Side-chain swaps in a minibinder against a bacterial RidA family protein

The starting design was an 80-residue minibinder that laid its first two helices against a bacterial RidA family protein.

Target sequence: MPRTTLRPKSLDFQPRPTYPYSPGTRGGGMIFTAGQVAWDETGEVTGIGDVAAQTRQTLKNVVAVLCEGGASVDDVIKCTVYLADIRDFKAMNAEFAKLFPTDPPARTTIQAKLAEPTMLVEIEAVAWVGS

Starting design: GRLKPLNPQDDAIVSAFFRRLAGSDDEATQASILRGIMFVVLPNAAPPKDWAELLAALTDSQKRLLREEGDERIQEWMRQ

Predicted complex (target, then binder):
């Protein structure tokens, strides 16, 4: 099956076709989200200086893509978490656990310089919705 | 306390999840969607603007799921 673009309304703030990526895609029973950060529906980063608030907003954005693709949180098989500062691991983890309290997906967490200095956390997810 | 309206972003996400829940025949999927809703909703949040329409689209079994598995916020919405 050809790839389907997932662009929930809350993430449809980017001019098209100016940016060469989609908020998410679905194909072959898989959903891939783009790396999400703590932007609101206008594209502004929220929760400045607050990694817990940014993690919650980032995960809400991931969840919006999953919903558009027909997935639920239990369909997530892998997350990758990028922290601007690895010392924020515990605060990020506390928010992550609220979404995945049992049987959490596989996860990689690393420190990385993000696209803008106000971005404290970026998360991407892969989900399986086949068969 | 007094319930606070969902901000527009949260209202859109929560509303989309309720529509997805209404369209699902699988109880495990419905429970997973409810967990997503509860993650988005802050304490003391009022229901989404279109709550009456969203609630009317749910089956009796789906409403029962909300009453039995929903947290205090969801249960308060069901009483309205």
């Amino acid at each position: 099956m050809p790839r389907t673009t997932l662009r929930p309304k809350s993430l449809d703030f980017q001019p098209r076709p100016t940016y060469p990526y989609s908020p998410g895609t679905r194909g072959g029973g898989m959903i891939f989200t783009a790396g999400q950060v703590a932007w609101d529906e206008t594209g502004e980063v929220t929760g400045i200086g607050d990694v817990a608030a940014q993690t919650r907003q980032t995960l809400k954005n991931v969840v919006a893509v999953l919903c558009e693709g027909g997935a639920s949180v239990d369909d997530v098989i892998k997350c990758t978490v990028y922290l601007a500062d690895i010392r924020d691991f515990k605060a990020m983890n506390a928010e992550f656990a609220k979404l995945f309290p049992t049987d959490p997906p596989a996860r990689t967490t690393i420190q990385a310089k993000l696209a803008e200095p106000t971005m404290l956390v970026e998360i991407e997810a892969v989900a399986w919705v086949g068969s | 306390g007094r319930l606070k309206p969902l901000n527009p972003q949260d209202d859109a996400i929560v509303s989309a999840f309720f529509r997805r829940l209404a369209g699902s025949d699988d109880e495990a999927t419905q429970a997973s969607i409810l967990r997503g809703i509860m993650f988005v909703v802050l304490p003391n949040a009022a229901p989404p603007k279109d709550w009456a329409e969203l609630l009317a689209a749910l089956t009796d079994s789906q409403k029962r799921l909300l009453r039995e598995e929903g947290d205090e916020r969801i249960q308060e919405w069901m009483r309205q």

On binder helix 1, Asp10 formed a salt bridge with target Lys60, and Phe17 rested on target Val63 and Cys67. On helix 2, Ser32 and Arg35 gripped the region around target Asp74, while Phe39 lay among target Arg56, Leu59, Lys60, Lys98 and Leu99.

All structures and binding outcomes here were computed, and none was measured. Each mutant was compared with its parent, the best design up to that point. Residues belong to the binder unless marked as the target's.

1. Gln9Lys was predicted to bind more weakly. The helix 1 glutamine had hydrogen-bonded to target Gln57 and Asn61, and the mutant had no reliable pose. Lysine is charged and its side chain cannot accept hydrogen bonds, which may have suited these neighbors poorly.

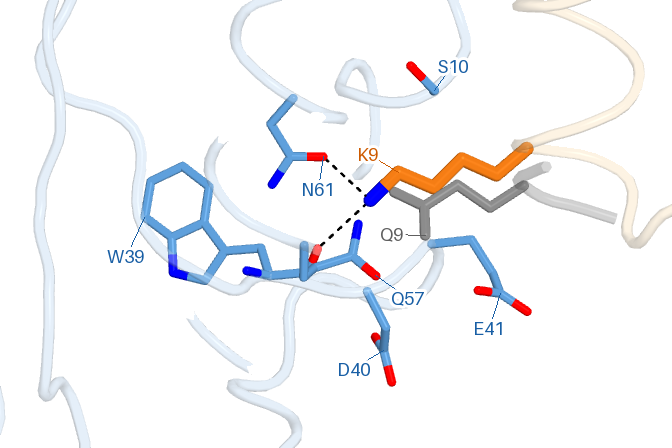
Gln9Lys, with the old side chain gray and the new one orange, beside target residues in blue, including Gln57 and Asn61. In every panel, a dashed line is a polar contact in that particular model; the description keeps to bonds found in a majority of the models.

2. Lys4Arg/Gln9Ala/Ser15Ala/Arg20Gln was computed to be unfavorable. Lys4 and Ser15 had made no lasting target contact, whereas Gln9 and Arg20 had both supplied hydrogen bonds. The mutant could not be placed with confidence, and no single swap could be blamed.

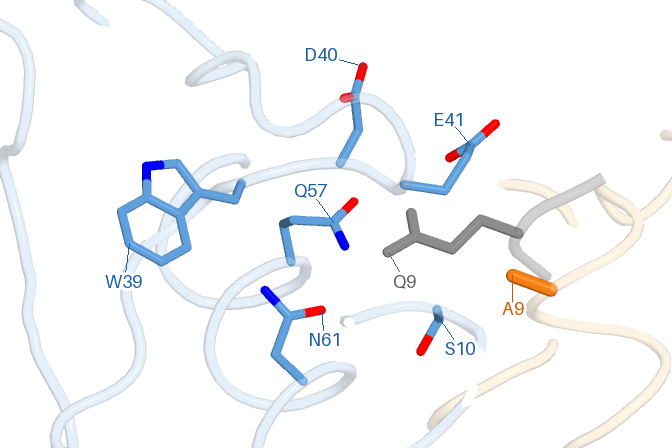
Gln9Ala near target Ser10, Gln57 and Asn61.

3. Pro8Lys/Ile13Met/Ser32Asn/Arg35Gly was expected to be a weaker binder. Ser32 had hydrogen-bonded to target Ser72 and the backbone of target Val73 and Asp74, while Arg35 had paired with target Asp74. No dependable pose emerged. Disturbing this polar cluster was a plausible cause, since Pro8 and Ile13 had made little or no contact.

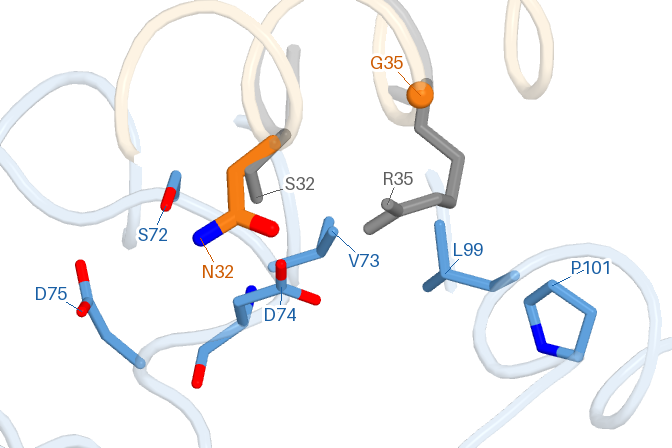
Ser32Asn/Arg35Gly laid onto the parent's pose, with target Ser72, Val73, Asp74 and Pro101.

4. Arg20Gln was predicted to bind much more tightly and became the parent. The helix 1 arginine had leaned on target Cys67 and Gly70, bonding to the latter's backbone. Glutamine bonded to the backbone of both target Gly70 and Ala71, suggesting that a shorter, neutral amide fitted this loop better. Mutant 2's setback therefore probably came from its other swaps.

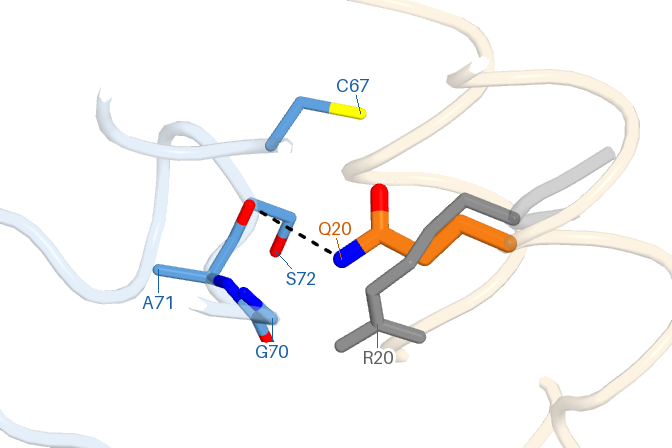
Arg20Gln beside target Cys67, Gly70 and Ala71.

5. Gln9Ser/Asp10Tyr/Gln20Ser/Gly36Leu was predicted to be severely damaging. It removed the acid paired with target Lys60, shortened the hydrogen-bonding glutamines, and added bulk where Gly36 had grazed target Val73. Without a trustworthy pose, any of these remained a possible cause.

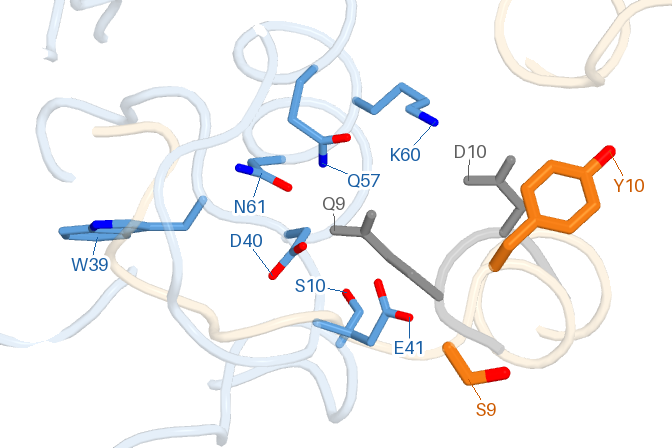
Gln9Ser/Asp10Tyr laid onto the parent's pose, with target Gln57, Lys60 and Asn61.

6. Ile13Tyr was computed to be strongly unfavorable. The helix 1 isoleucine had nestled against target Ser10 and Ala64, and the mutant found no convincing placement. The aromatic ring may have been too large to fit comfortably.

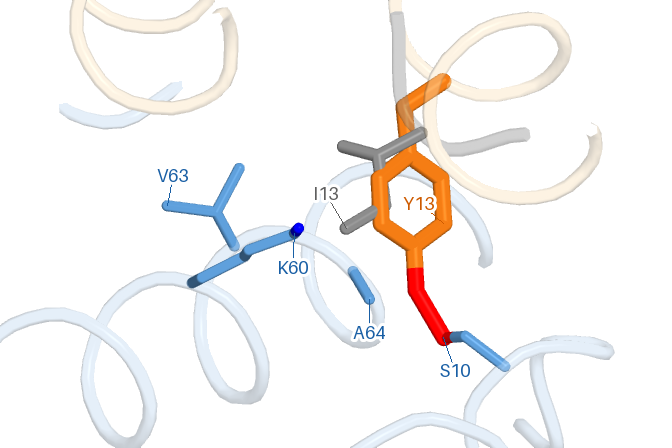
Ile13Tyr among target Ser10, Lys60, Val63 and Ala64.

7. Ile13Tyr/Leu42Glu was predicted to bind more weakly. Tyrosine hydrogen-bonded to target Lys9 and Ser10, but Gln9 lost its bonds to target Gln57 and Asn61, and Gln20 its bond to target Ala71. In a binder loop, Glu42 replaced leucine's packing against target Arg56 with a salt bridge, which may explain why the penalty was smaller than for tyrosine alone.

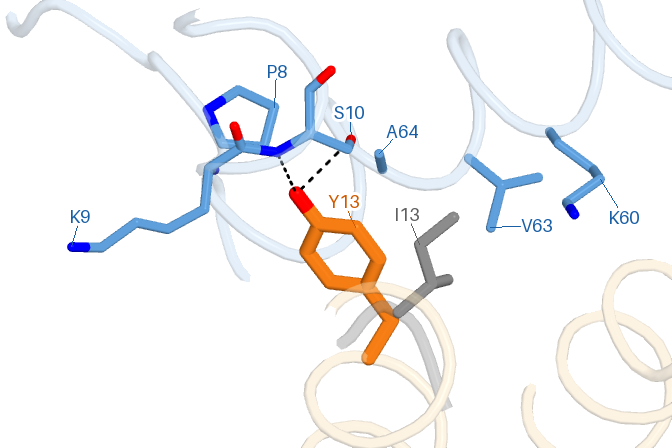
Ile13Tyr with target Pro8, Lys9, Ser10 and Ala64.

8. Gln9Glu/Asp10Thr/Arg35Lys/Phe39Trp was expected to be a far weaker binder. It altered the salt-bridge partners of target Lys60 and Asp74, put a charge at position 9, and enlarged the ring lying against target Leu59 and Leu99. Crowding or poorer charge pairing could have contributed, but the pose was too uncertain to tell.

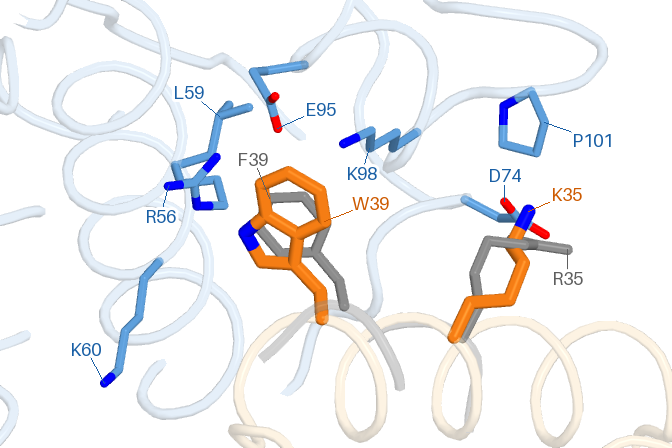
Phe39Trp/Arg35Lys with target Arg56, Leu59, Asp74 and Lys98.

9. Ile13Leu/Phe17Leu was predicted to be highly advantageous, and both swaps were carried forward. Position 13 kept target Ala64 and traded target Ser10 for Lys60, while Leu17 retained the ring's contacts with target Val63 and Cys67. Nearby, Gln9 gained bonds to the backbone of target Ser10 and Trp39, although it lost target Asn61 and Gln20 lost its bond to target Gly70. The leucines may have seated helix 1 better, but neither was tested alone.

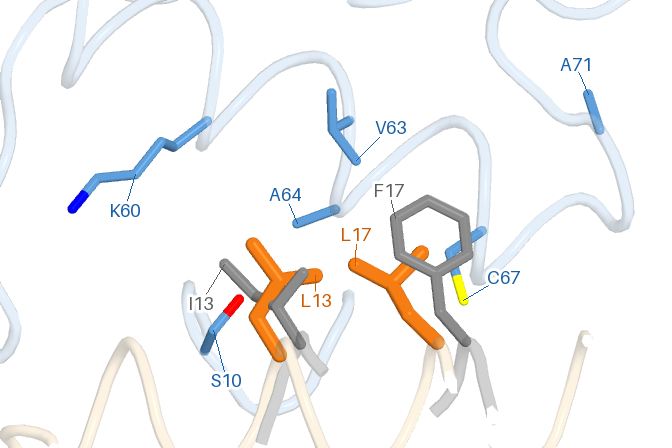
Ile13Leu/Phe17Leu against target Lys60, Val63, Ala64 and Cys67.

10. Gln9Asn/Ala12Asn/Leu17Met/Arg35Asn was predicted to bind far more weakly. Asn9 lacked glutamine's hydrogen bonds, Asn12 only brushed target Lys9, Met17 lost target Cys67, and Asn35 gave up the salt bridge to target Asp74. The binder shifted and Ser32 lost its hydrogen bonds too, suggesting disruption beyond the swapped positions.

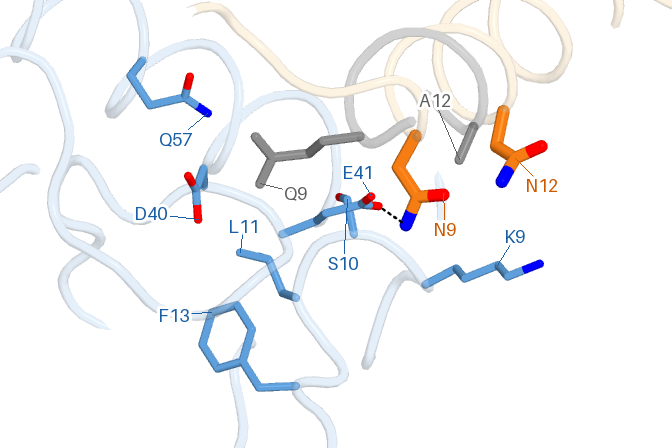
Gln9Asn/Ala12Asn near target Lys9, Ser10 and Glu41.

11. Pro8Val/Leu42Glu was predicted to be tolerated, with no clear change, so the parent stayed. Val8 lost proline's faint contact with target Glu41. Glu42 formed salt bridges with target Arg56 and Lys60, but Gln9 lost its bonds to the target backbone, so gains and losses may have cancelled.

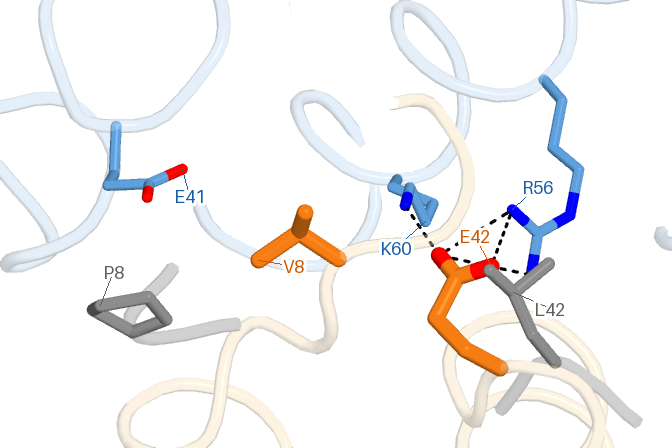
Leu42Glu/Pro8Val with target Glu41, Arg56 and Lys60.

12. Val40Trp/Leu42Asp was computed to be very unfavorable. Val40, on helix 2, had rested against target Lys60 and bonded through its backbone to target Arg56, which Leu42 also touched. No credible pose resulted. Tryptophan may have crowded the target helix, though aspartate's share was unknown.

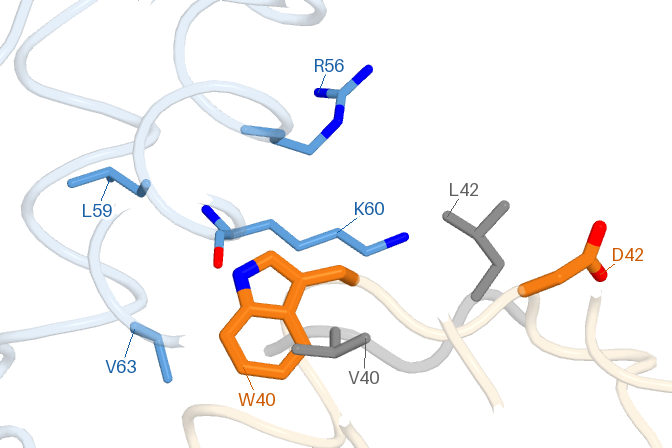
Val40Trp/Leu42Asp beside target Arg56, Leu59, Lys60 and Val63.

13. Gln9Val/Ala16Arg/Thr29Glu/Leu42Phe was expected to be a much weaker binder. Arg16 gained a salt bridge to target Glu68, and Glu29 remained peripheral. However, Val9 made none of glutamine's hydrogen bonds, Phe42 left target Arg56, and Ala12 and Leu13 lost some packing. The new charge pair apparently could not compensate.

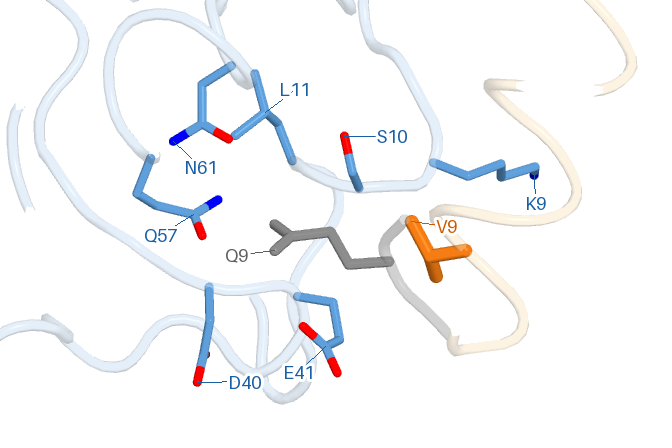
Gln9Val near target Ser10, Glu41 and Gln57.

14. Val40Asn was predicted to be severely damaging. Asparagine still touched target Lys60, but the backbone bond to target Arg56 disappeared, as did Ala12's packing on the target's Lys9 and Ser10. With mutant 12, this suggested that position 40 needed a compact, nonpolar side chain.

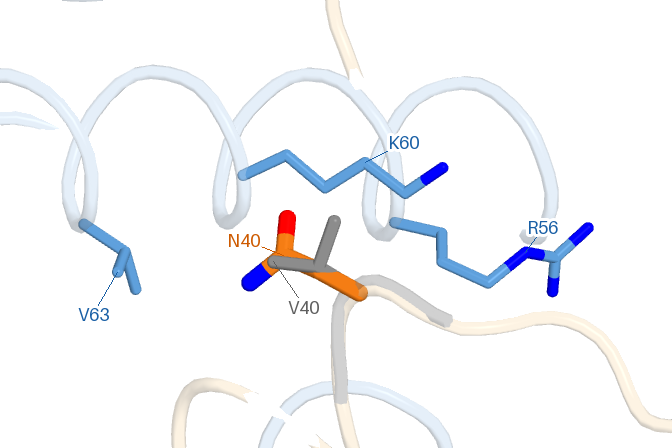
Val40Asn with target Arg56, Lys60 and Val63.

15. Gln9Gly/Ala12Ile/Leu42Pro/Gln62His was computed to be favorable and became the parent. Gly9 exchanged glutamine's network for a backbone hydrogen bond to target Glu41, against which Pro8 now settled. Ile12 offered target Lys9 and Ser10 more nonpolar surface than alanine had, while Pro42 and His62, the latter on helix 4, made no persistent contact. A closer fit of helix 1 to these target loops was a plausible reason, but no swap was isolated.

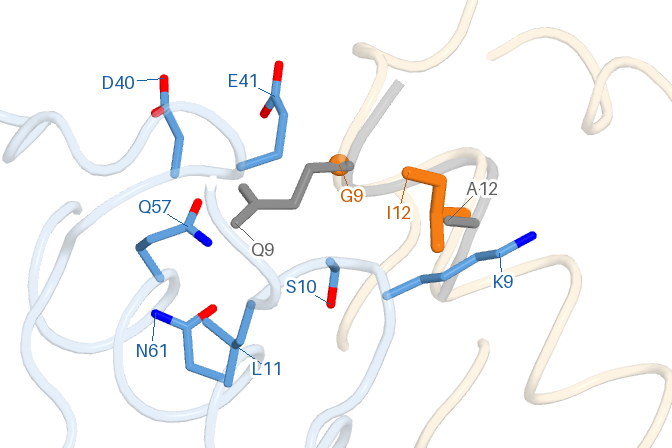
Gln9Gly/Ala12Ile beside target Lys9, Ser10 and Glu41.

16. Thr29Glu/Ala31Arg was computed to be about neutral and was not kept. Glu29 skimmed target Gly70 and Ser72, much as threonine had skimmed the latter, and position 31 had no steady contact before or after. Both helix 2 sites seemed too peripheral for these charges to matter.

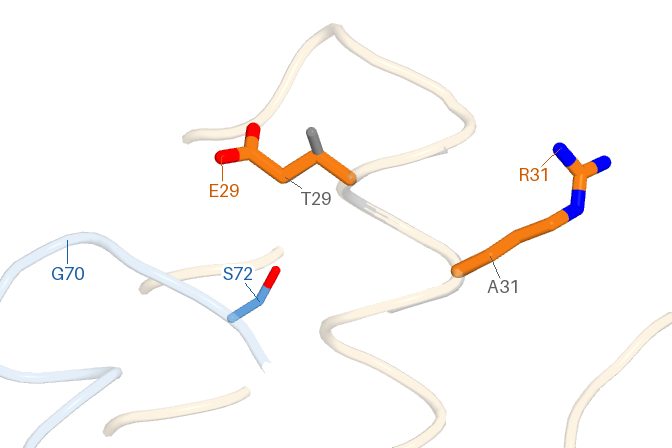
Thr29Glu/Ala31Arg with target Gly70 and Ser72.

The best design overall was mutant 15, which carried Gln9Gly/Ala12Ile/Ile13Leu/Phe17Leu/Arg20Gln/Leu42Pro/Gln62His relative to the start. It was predicted to bind far more tightly than the starting design, with a confidently modelled interface.

Final design: GRLKPLNPGDDILVSALFRQLAGSDDEATQASILRGIMFVVPPNAAPPKDWAELLAALTDSHKRLLREEGDERIQEWMRQ

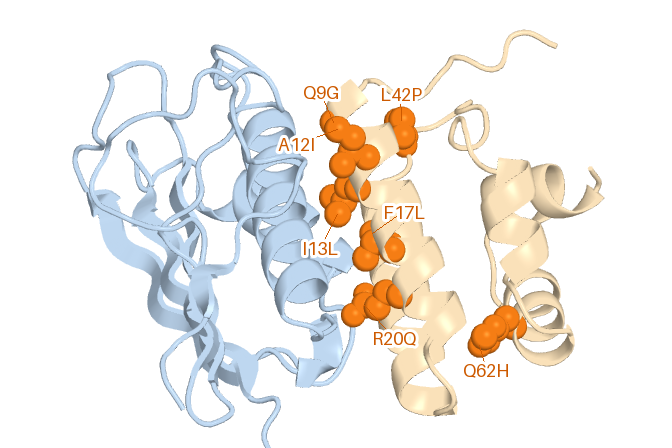
The whole final complex, with the target pale blue, the binder pale orange and side chains that differ from the start as orange spheres.

On helix 1, the predictions favored leucines at 13 and 17 against the target helix spanning Lys60 to Cys67, and glutamine at 20 to meet the backbone of the following target loop. Glycine at 9 and isoleucine at 12 were favored within a larger set of swaps, although every other replacement of Gln9 appeared in a mutant predicted to be weaker.

The favored designs all kept Asp10 paired with target Lys60, the small polar Ser32 and the basic Arg35 around target Asp74, and the aromatic Phe39 and compact Val40 near target Lys60. Of these, only position 40 was tested alone. The predictions argued against lysine at 9, tyrosine at 13, and polar or probably bulky side chains at 40. Mutants that added salt bridges from position 16 or 42 never beat their parent, so a snug fit along both helices appeared to matter more than extra charge pairs.